A small protein that settles against the strands and loops of another must solve two chemical problems at once. It has to cover exposed hydrocarbon, and it has to compensate nearby polar and charged groups for the water it displaces. The site considered here, on an archaeal amino acid-binding ACT domain protein, mixed both kinds of surface, and the binder was a 77-residue miniprotein. All structures, and all verdicts on whether binding rose, fell or held steady, came from computation rather than measurement.

The target sequence was: MDECIITQLSIFVNNEPGRLAAVAKTLEDCKVNMKACNLAESTEFGILRAIVDDPDAAAERLTAKGVIVKKTELVGVKISDVPGSLYRPAAALGEAGVNIEYGYAFTGKDVEGLLMRVDDPAKAVDVLKKAGLELIKGSEI

The binder began as: GARVTAITYEFDPSKPRRNARNLLRAAEEGLEISKRTGRSVLLITEYTDEPGRSSSMNFYEEDLEQVIEYARRELAR

Modelled complex:
């Protein structure tokens, strides 16, 4: 069950000029390799959503540098490039009452799919497996 | 029910401490609502120096905790 939970870092970014560059510099100084990201922002601040190597260690290093960071659980489903490959996971989750709050694409060396923040990650994993869908394992990221 | 709760707070660029207090109150209220409902909260910033201008962002529970920490740091300056 937990092998299919993917850890995202949620990194606070304020709205001052150069803010993203400052966060990026801190990531570089902490030796954090960012494999995917998504920036959710308003005009006042944002949340940089990042998939990184060793997220526990990365979060610790970033926190030590004063970065406001949290870990967020995601569920990933492998998808193909054929029509309809997104519909099956979305329908299965919807029928089970699991809300998809946001999602973004992930392309790795040997895995491609959709990473999703859902309201109930454990239930989402169970539902997707029972629907015959292949989940992205944390070890594959 | 199923609606996203919206919380509005005022922002004036010339009043950074007031901005931080307003943000803290809004984020704390949002966190309480988010924990109770299991849903995100929409924070709406209204710019008092520019009538009619606003912005908004949807925040999840962990995001609201981050905003609270940020606002507290701003107030501690």
């Amino acid at each position: 069950m937990d092998e299919c939970i993917i850890t995202q870092l949620s990194i606070f970014v304020n709205n001052e000029p150069g803010r993203l560059a400052a966060v990026a510099k801190t990531l570089e100084d902490c030796k954090v390799n960012m494999k995917a990201c998504n920036l959710a922002e308003s005009t006042e601040f944002g949340i940089l959503r990042a998939i990184v190597d060793d997220p526990d260690a990365a979060a610790e290093r970033l926190t030590a540098k004063g970065v406001i960071v949290k870990k967020t659980e995601l569920v990933g489903v492998k998808i193909s490039d054929v029509p309809g490959s997104l519909y099956r996971p979305a329908a299965a989750l919807g029928e089970a009452g699991v809300n998809i709050e946001y999602g973004y694409a992930f392309t790795g060396k040997d895995v491609e799919g959709l990473l999703m923040r859902v309201d109930d990650p454990a239930k989402a994993v169970d539902v997707l497996k029972k629907a015959g869908l292949e989940l992205i394992k944390g070890s594959e990221i | 029910g199923a609606r996203v709760t919206a919380i509005t707070y005022e922002f004036d660029p010339s009043k950074p401490r007031r901005n931080a207090r307003n943000l803290l109150r809004a984020a704390e209220e949002g966190l309480e609502i988010s924990k109770r409902t299991g849903r995100s909260v929409l924070l709406i910033t209204e710019y008092t120096d520019e009538p009619g201008r606003s912005s908004s962002m949807n925040f999840y529970e962990e995001d609201l905790e981050q905003v609270i920490e940020y606002a507290r740091r701003e107030l501690a300056r």

Each mutant was made from, and compared with, the best design available at that point, called the template. The first template, the starting design, could not be placed on the target with confidence.

The first mutant combined D63V, Q66E, E69A and R73M, all in the binder's second helix. Our model estimated that these replacements diminished binding. They traded three charged side chains for nonpolar ones and put a charge at position 66. Neither mutant nor template had a reliable binding mode, so the decline could not be traced to any contact or single replacement.

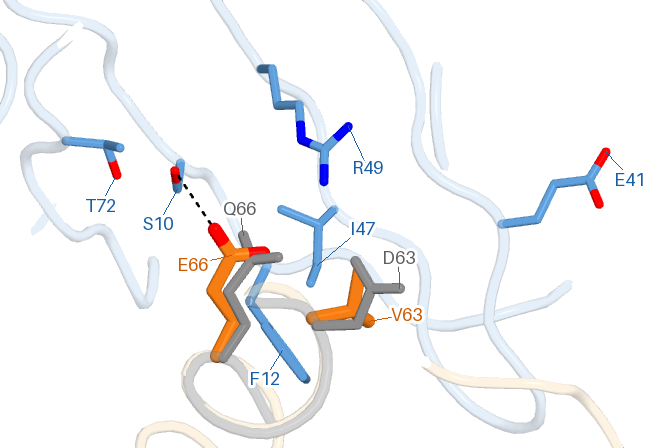
Q66E and D63V near target F12, I47 and R49, with the old binder laid onto the new pose; in the close-ups, old side chains are gray, new ones orange and target residues blue. Dashes in these pictures mark polar contacts in a single prediction; a bond that most other predictions lack is treated as absent in the text.

With M57H applied in the binder's third strand, binding was presumably reduced. A flexible, nonpolar thioether had given way to a more rigid, polar imidazole. The binder's placement remained uncertain, however, and contacts offered no explanation.

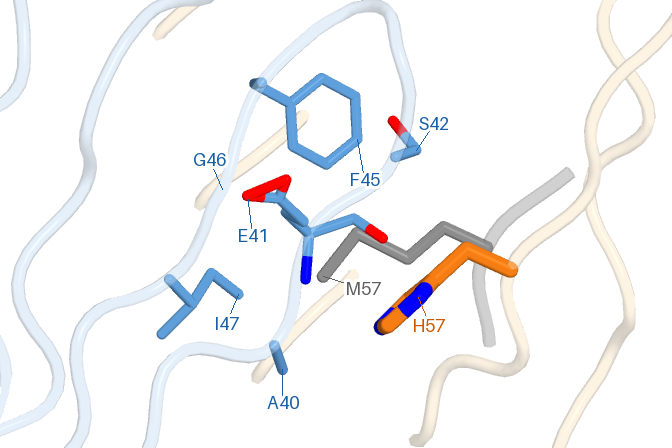
M57H with target A40, E41, S42, F45 and I47.

Mutant Y47H, altered in the second strand, had a lower predicted affinity than the template. Histidine kept an aromatic ring, though a smaller and more polar one. Again there was no dependable model of the complex in which to seek a cause.

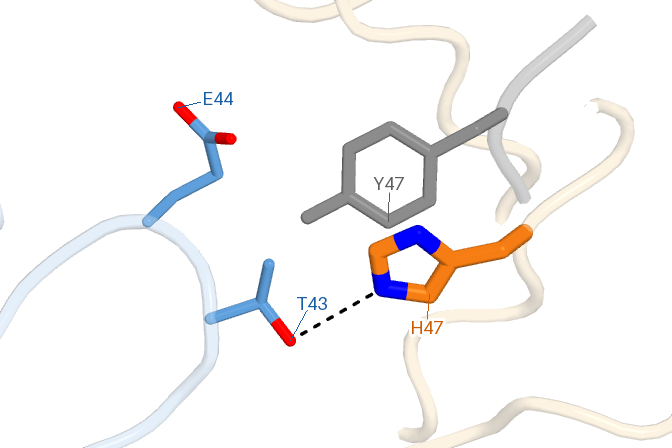
Y47H beside target T43 and E44.

Our model estimated that Q66M, in the second helix, boosted binding greatly. Where the glutamine design had found no settled position, the methionine lay against target S10, I11, F12, I47, I68, V69 and K70. This patch was largely nonpolar, and even lysine offers a hydrocarbon stem. Methionine has about the reach of glutamine but no amide to strip of water, so it probably provided a hydrophobic anchor. This mutant became the template.

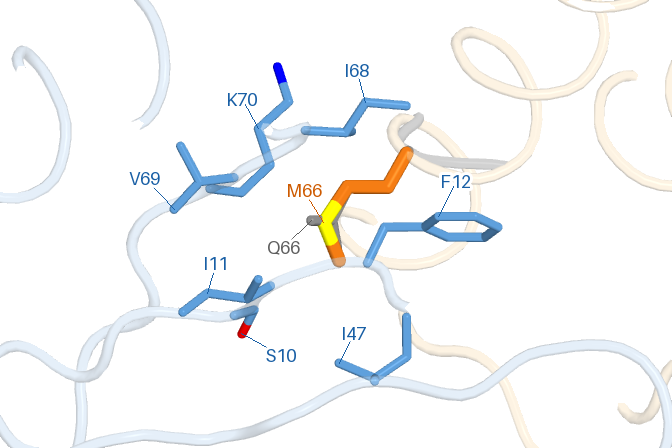
Q66M among target S10, I11, F12, I47, I68, V69 and K70.

With F59Y applied in the third strand, binding was presumably maintained. Both rings rested on target F45, which suggested that the aromatic contact survived and the added hydroxyl made little difference. The template was kept.

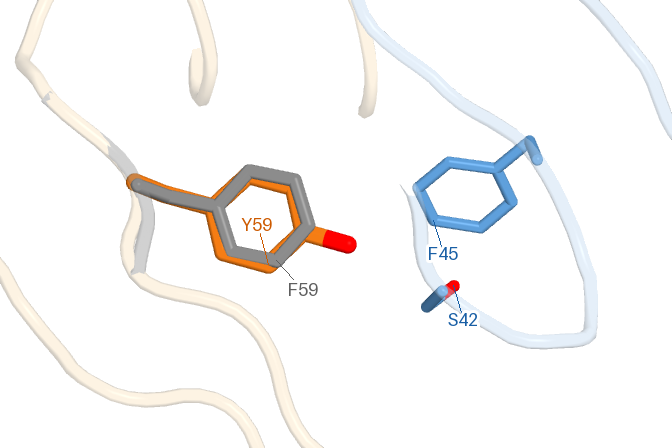
F59Y near target S42 and F45.

The mutant bearing S55I, Y60Q, M66I and Y70S had a far lower predicted affinity than the template. In the third strand, binder S55 had formed hydrogen bonds with target T43, including its backbone, whereas isoleucine could only lean against it. At loop position 60, glutamine stayed against target E101, Y102 and R117 and bonded to E101, but lost the tyrosine's hydrogen bond to that residue's backbone.

In the second helix, the shorter, branched I66 no longer reached target I11, I47 or V69, and S70 met target F12 with much less surface than tyrosine had offered. Binder Y47 also left target T43, and binder E62 and E65 left target K70. Poorer hydrophobic filling and lost polar bonds were both plausible causes, but their shares could not be separated.

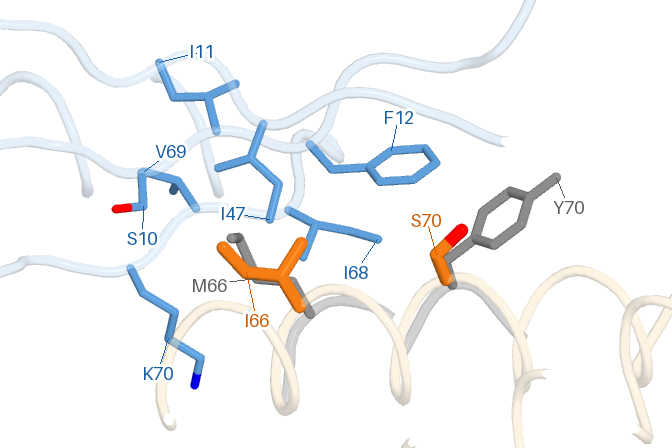
M66I and Y70S with target I11, F12, I47, I68, V69 and K70.

Our model estimated that E69R, in the second helix, diminished binding severely. Arginine lay against target I68 as glutamate had, but it brought a positive charge close to target K70. Binder E62 lost contact with that lysine, while binder M66 parted from target I11 and binder Y47 from target T43. Repulsion between like charges had probably unsettled the helix that carried the anchor.

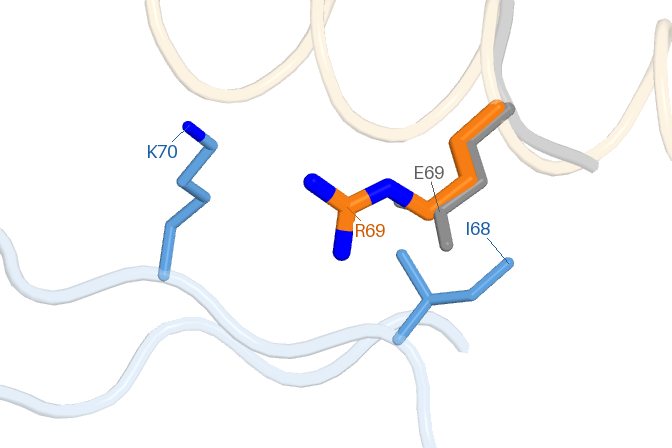
E69R beside target I68 and K70.

With S56N applied in the third strand, binding was presumably preserved. Serine and asparagine each only grazed target S42. Binder Y47 lost its contact with target T43 here too, apparently at little cost, and the template stayed as it was.

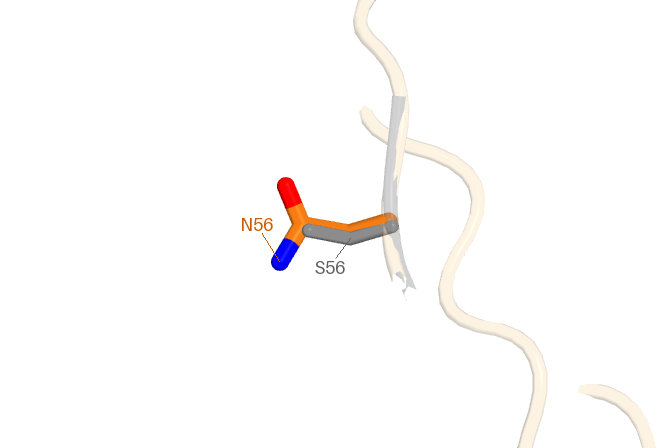
S56N, with no target residue close enough to be drawn.

The mutant carrying R18Q, E32A, Y47F and S55D was predicted to match the template in affinity. Positions 18 and 32, in the first helix, had no lasting contact with the target before or after. Phenylalanine at 47 remained against target T43 and E44 but lacked the hydroxyl that had bonded to E44, while aspartate at 55 kept the hydrogen bonds to target T43. The replacements might each have been neutral or might have offset one another, and they were not carried forward.

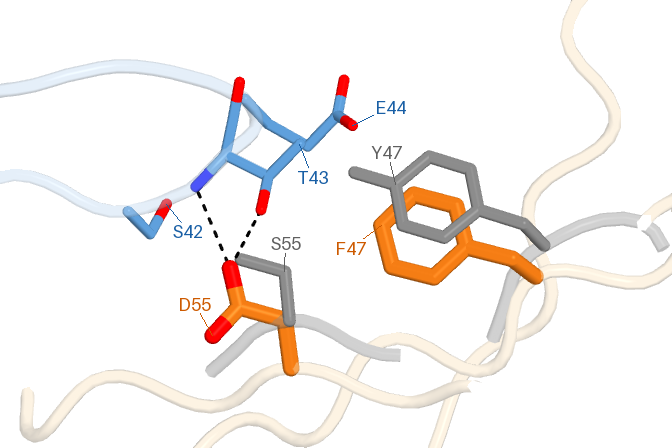
Y47F and S55D near target S42, T43 and E44.

Our model estimated that F59N, Y60R, E62A and E65D together diminished binding drastically. The binder could no longer be positioned reliably. In the template, binder F59 had covered target F45, and binder Y60 had lain against target E101, Y102 and R117. From the second helix, E62 had formed a hydrogen bond with target T72 and a salt bridge with target R117, while E65 had paired with target K70. The mutant removed both rings, deleted one carboxylate and shortened the reach of the other, and any of these changes could have contributed.

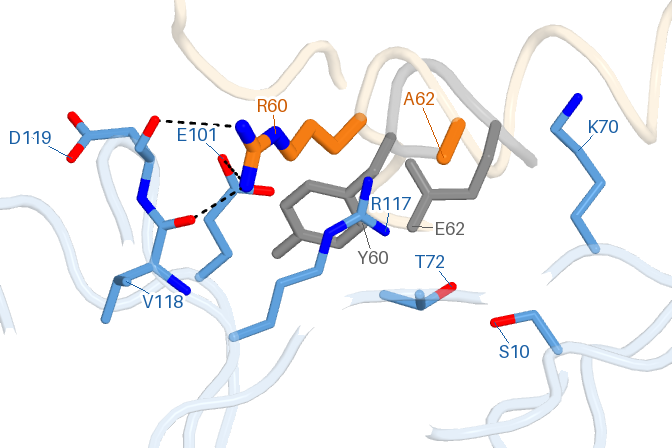
Y60R and E62A with target K70, T72, E101 and R117.

With G38H applied in a binder loop, binding was presumably unchanged. Glycine had made no persistent contact, and histidine merely brushed target E101. Binder D63 gained a contact with target I47, but these small additions evidently counted for little, and the template was retained.

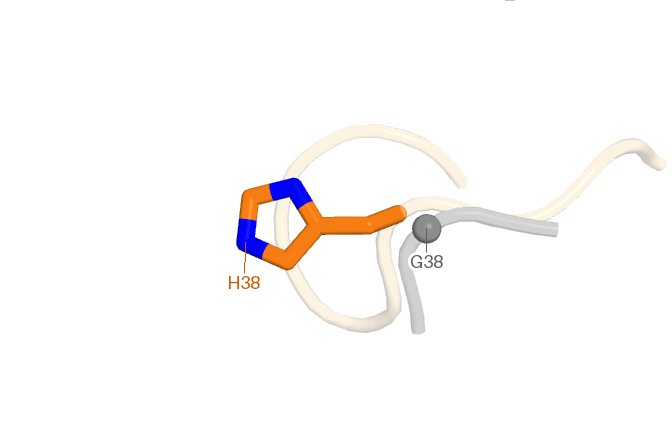
G38H, with no target residue near enough to be shown.

Mutant S55D, with this replacement now made alone, had a higher predicted affinity than the template. Like serine, aspartate formed hydrogen bonds with target T43, including its backbone, and it also fitted snugly against that residue. Binder D63 again met target I47. A carboxylate is a good acceptor for backbone amides and hydroxyls, which may explain the gain. The earlier neutral result with S55D suggested that its three companions had masked the benefit. This mutant became the template.

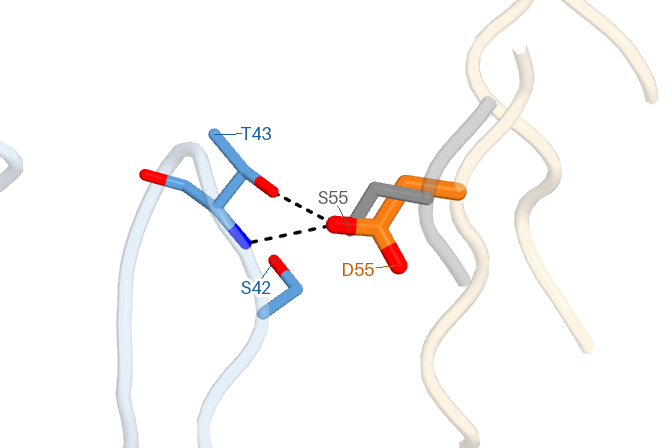
S55D beside target S42 and T43.

Our model estimated that the combination of F11Q, G38D, Y60L and E61A diminished binding greatly. In the first strand, glutamine gave up the contact that F11 had made with target E44, and aspartate at 38 placed a negative charge near target D119. Leucine at 60 still lay against target E101, Y102 and R117, but without the hydrogen bond to the E101 backbone. Alanine at 61 lost a glancing contact with target R117, and binder E62 came away from target K70 and T72. Repulsion and lost contacts may have compounded each other, although no replacement could be singled out.

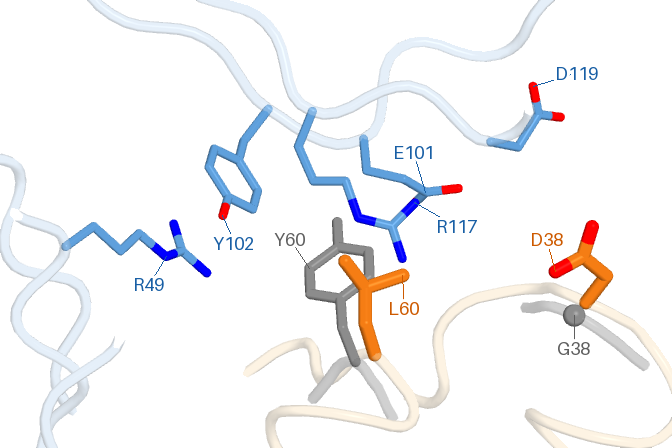
Y60L and G38D with target E101, Y102, R117 and D119.

With T45L applied in the second strand, binding was presumably reduced. Threonine had stayed clear of the target, whereas leucine pressed against target T43 and E44. Binder Y47 lost its hold on target E44 and bonded to target T43 instead, binder Y9 bonded to E44, and binder F11 gained contact with T43. Binder M66 lost target I11. The bulkier hydrocarbon seemed to have rearranged the fit around a polar loop, and its new contacts brought no net benefit.

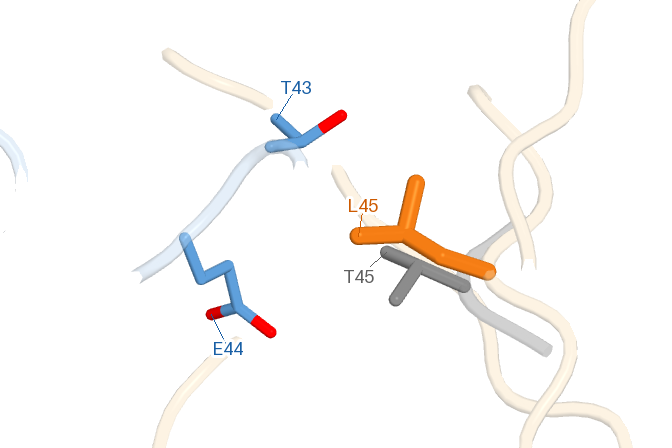
T45L next to target T43 and E44.

Mutant V67A, altered in the second helix, had a predicted affinity similar to the template's. Both side chains only skimmed target F12, so valine's extra methyl groups apparently added little. The template was left unchanged.

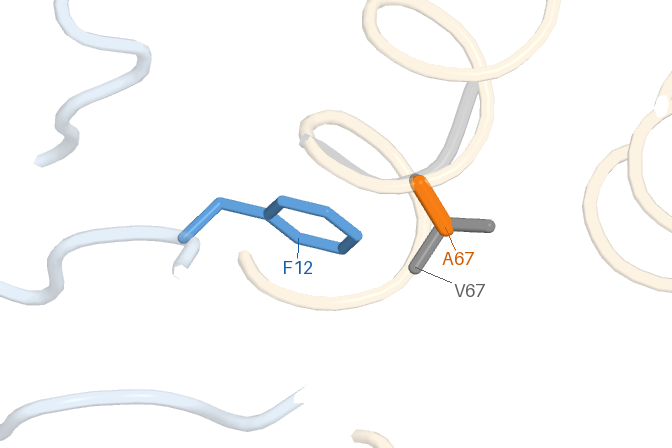
V67A near target F12.

Our model estimated that F11Y, L23A, S40P and Y47F together boosted binding. Tyrosine at 11 kept the ring contact with target E44, and alanine at 23, in the first helix, still met target F45. Proline at loop position 40 lightly touched target E101, where serine had made no regular contact. Phenylalanine at 47 lay against target T43, giving up the tyrosine's contact and hydrogen bond with target E44.

Elsewhere, binder Y9 bonded to target E44, binder R39 formed a salt bridge with target E101, and binder D55 settled against target S42. Binder M57 lost target I47, binder M66 lost target I11, and binder Y60 lost its bond to the E101 backbone. Proline may have stiffened the loop and helped to present R39, but the gain could be credited only to the set as a whole.

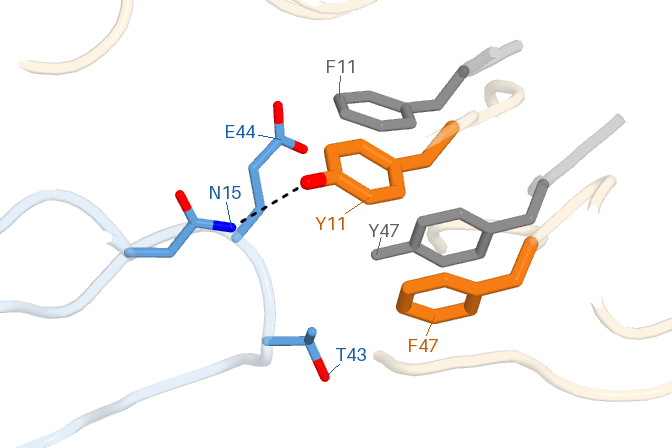
Y47F and F11Y with target N15, T43 and E44.

This mutant was the best design overall, with a confidently modelled interface and far stronger predicted binding than the starting design. It carried Q66M, S55D, F11Y, L23A, S40P and Y47F.

Its sequence was: GARVTAITYEYDPSKPRRNARNALRAAEEGLEISKRTGRPVLLITEFTDEPGRSDSMNFYEEDLEMVIEYARRELAR

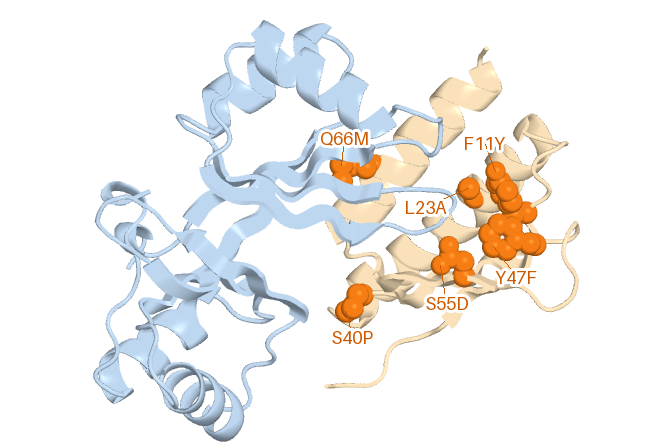
The final complex, with the target in pale blue, the binder in pale orange and side chains that differ from the start as orange spheres.

Above all, the predictions favored a long, flexible, nonpolar side chain at binder position 66, reaching into the patch around target F12, I47, I68 and V69. They also favored a short hydrogen-bonding side chain at binder 55, with aspartate preferred over serine against target T43. The best design kept binder rings at 59 and 70 against target F45 and F12, at 60 against target Y102 and R117, and at 9, 11 and 47 along the loop bearing target T43 and E44. Its charges were complementary, with binder E62 and E65 facing target R117 and K70, and binder R39 facing target E101. Most of these supporting roles were inferred from contacts and combined replacements, and so were less certain.

Binder positions 56 and 67 tolerated the modest changes tried, as did 38 for histidine and 59 for tyrosine. The predictions disfavored a positive charge at binder 69 beside target K70, leucine at binder 45 and, on weaker evidence, an acid at binder 38 near target D119. Histidine at binder 47 or 57 also fared poorly, though only before a stable pose had emerged.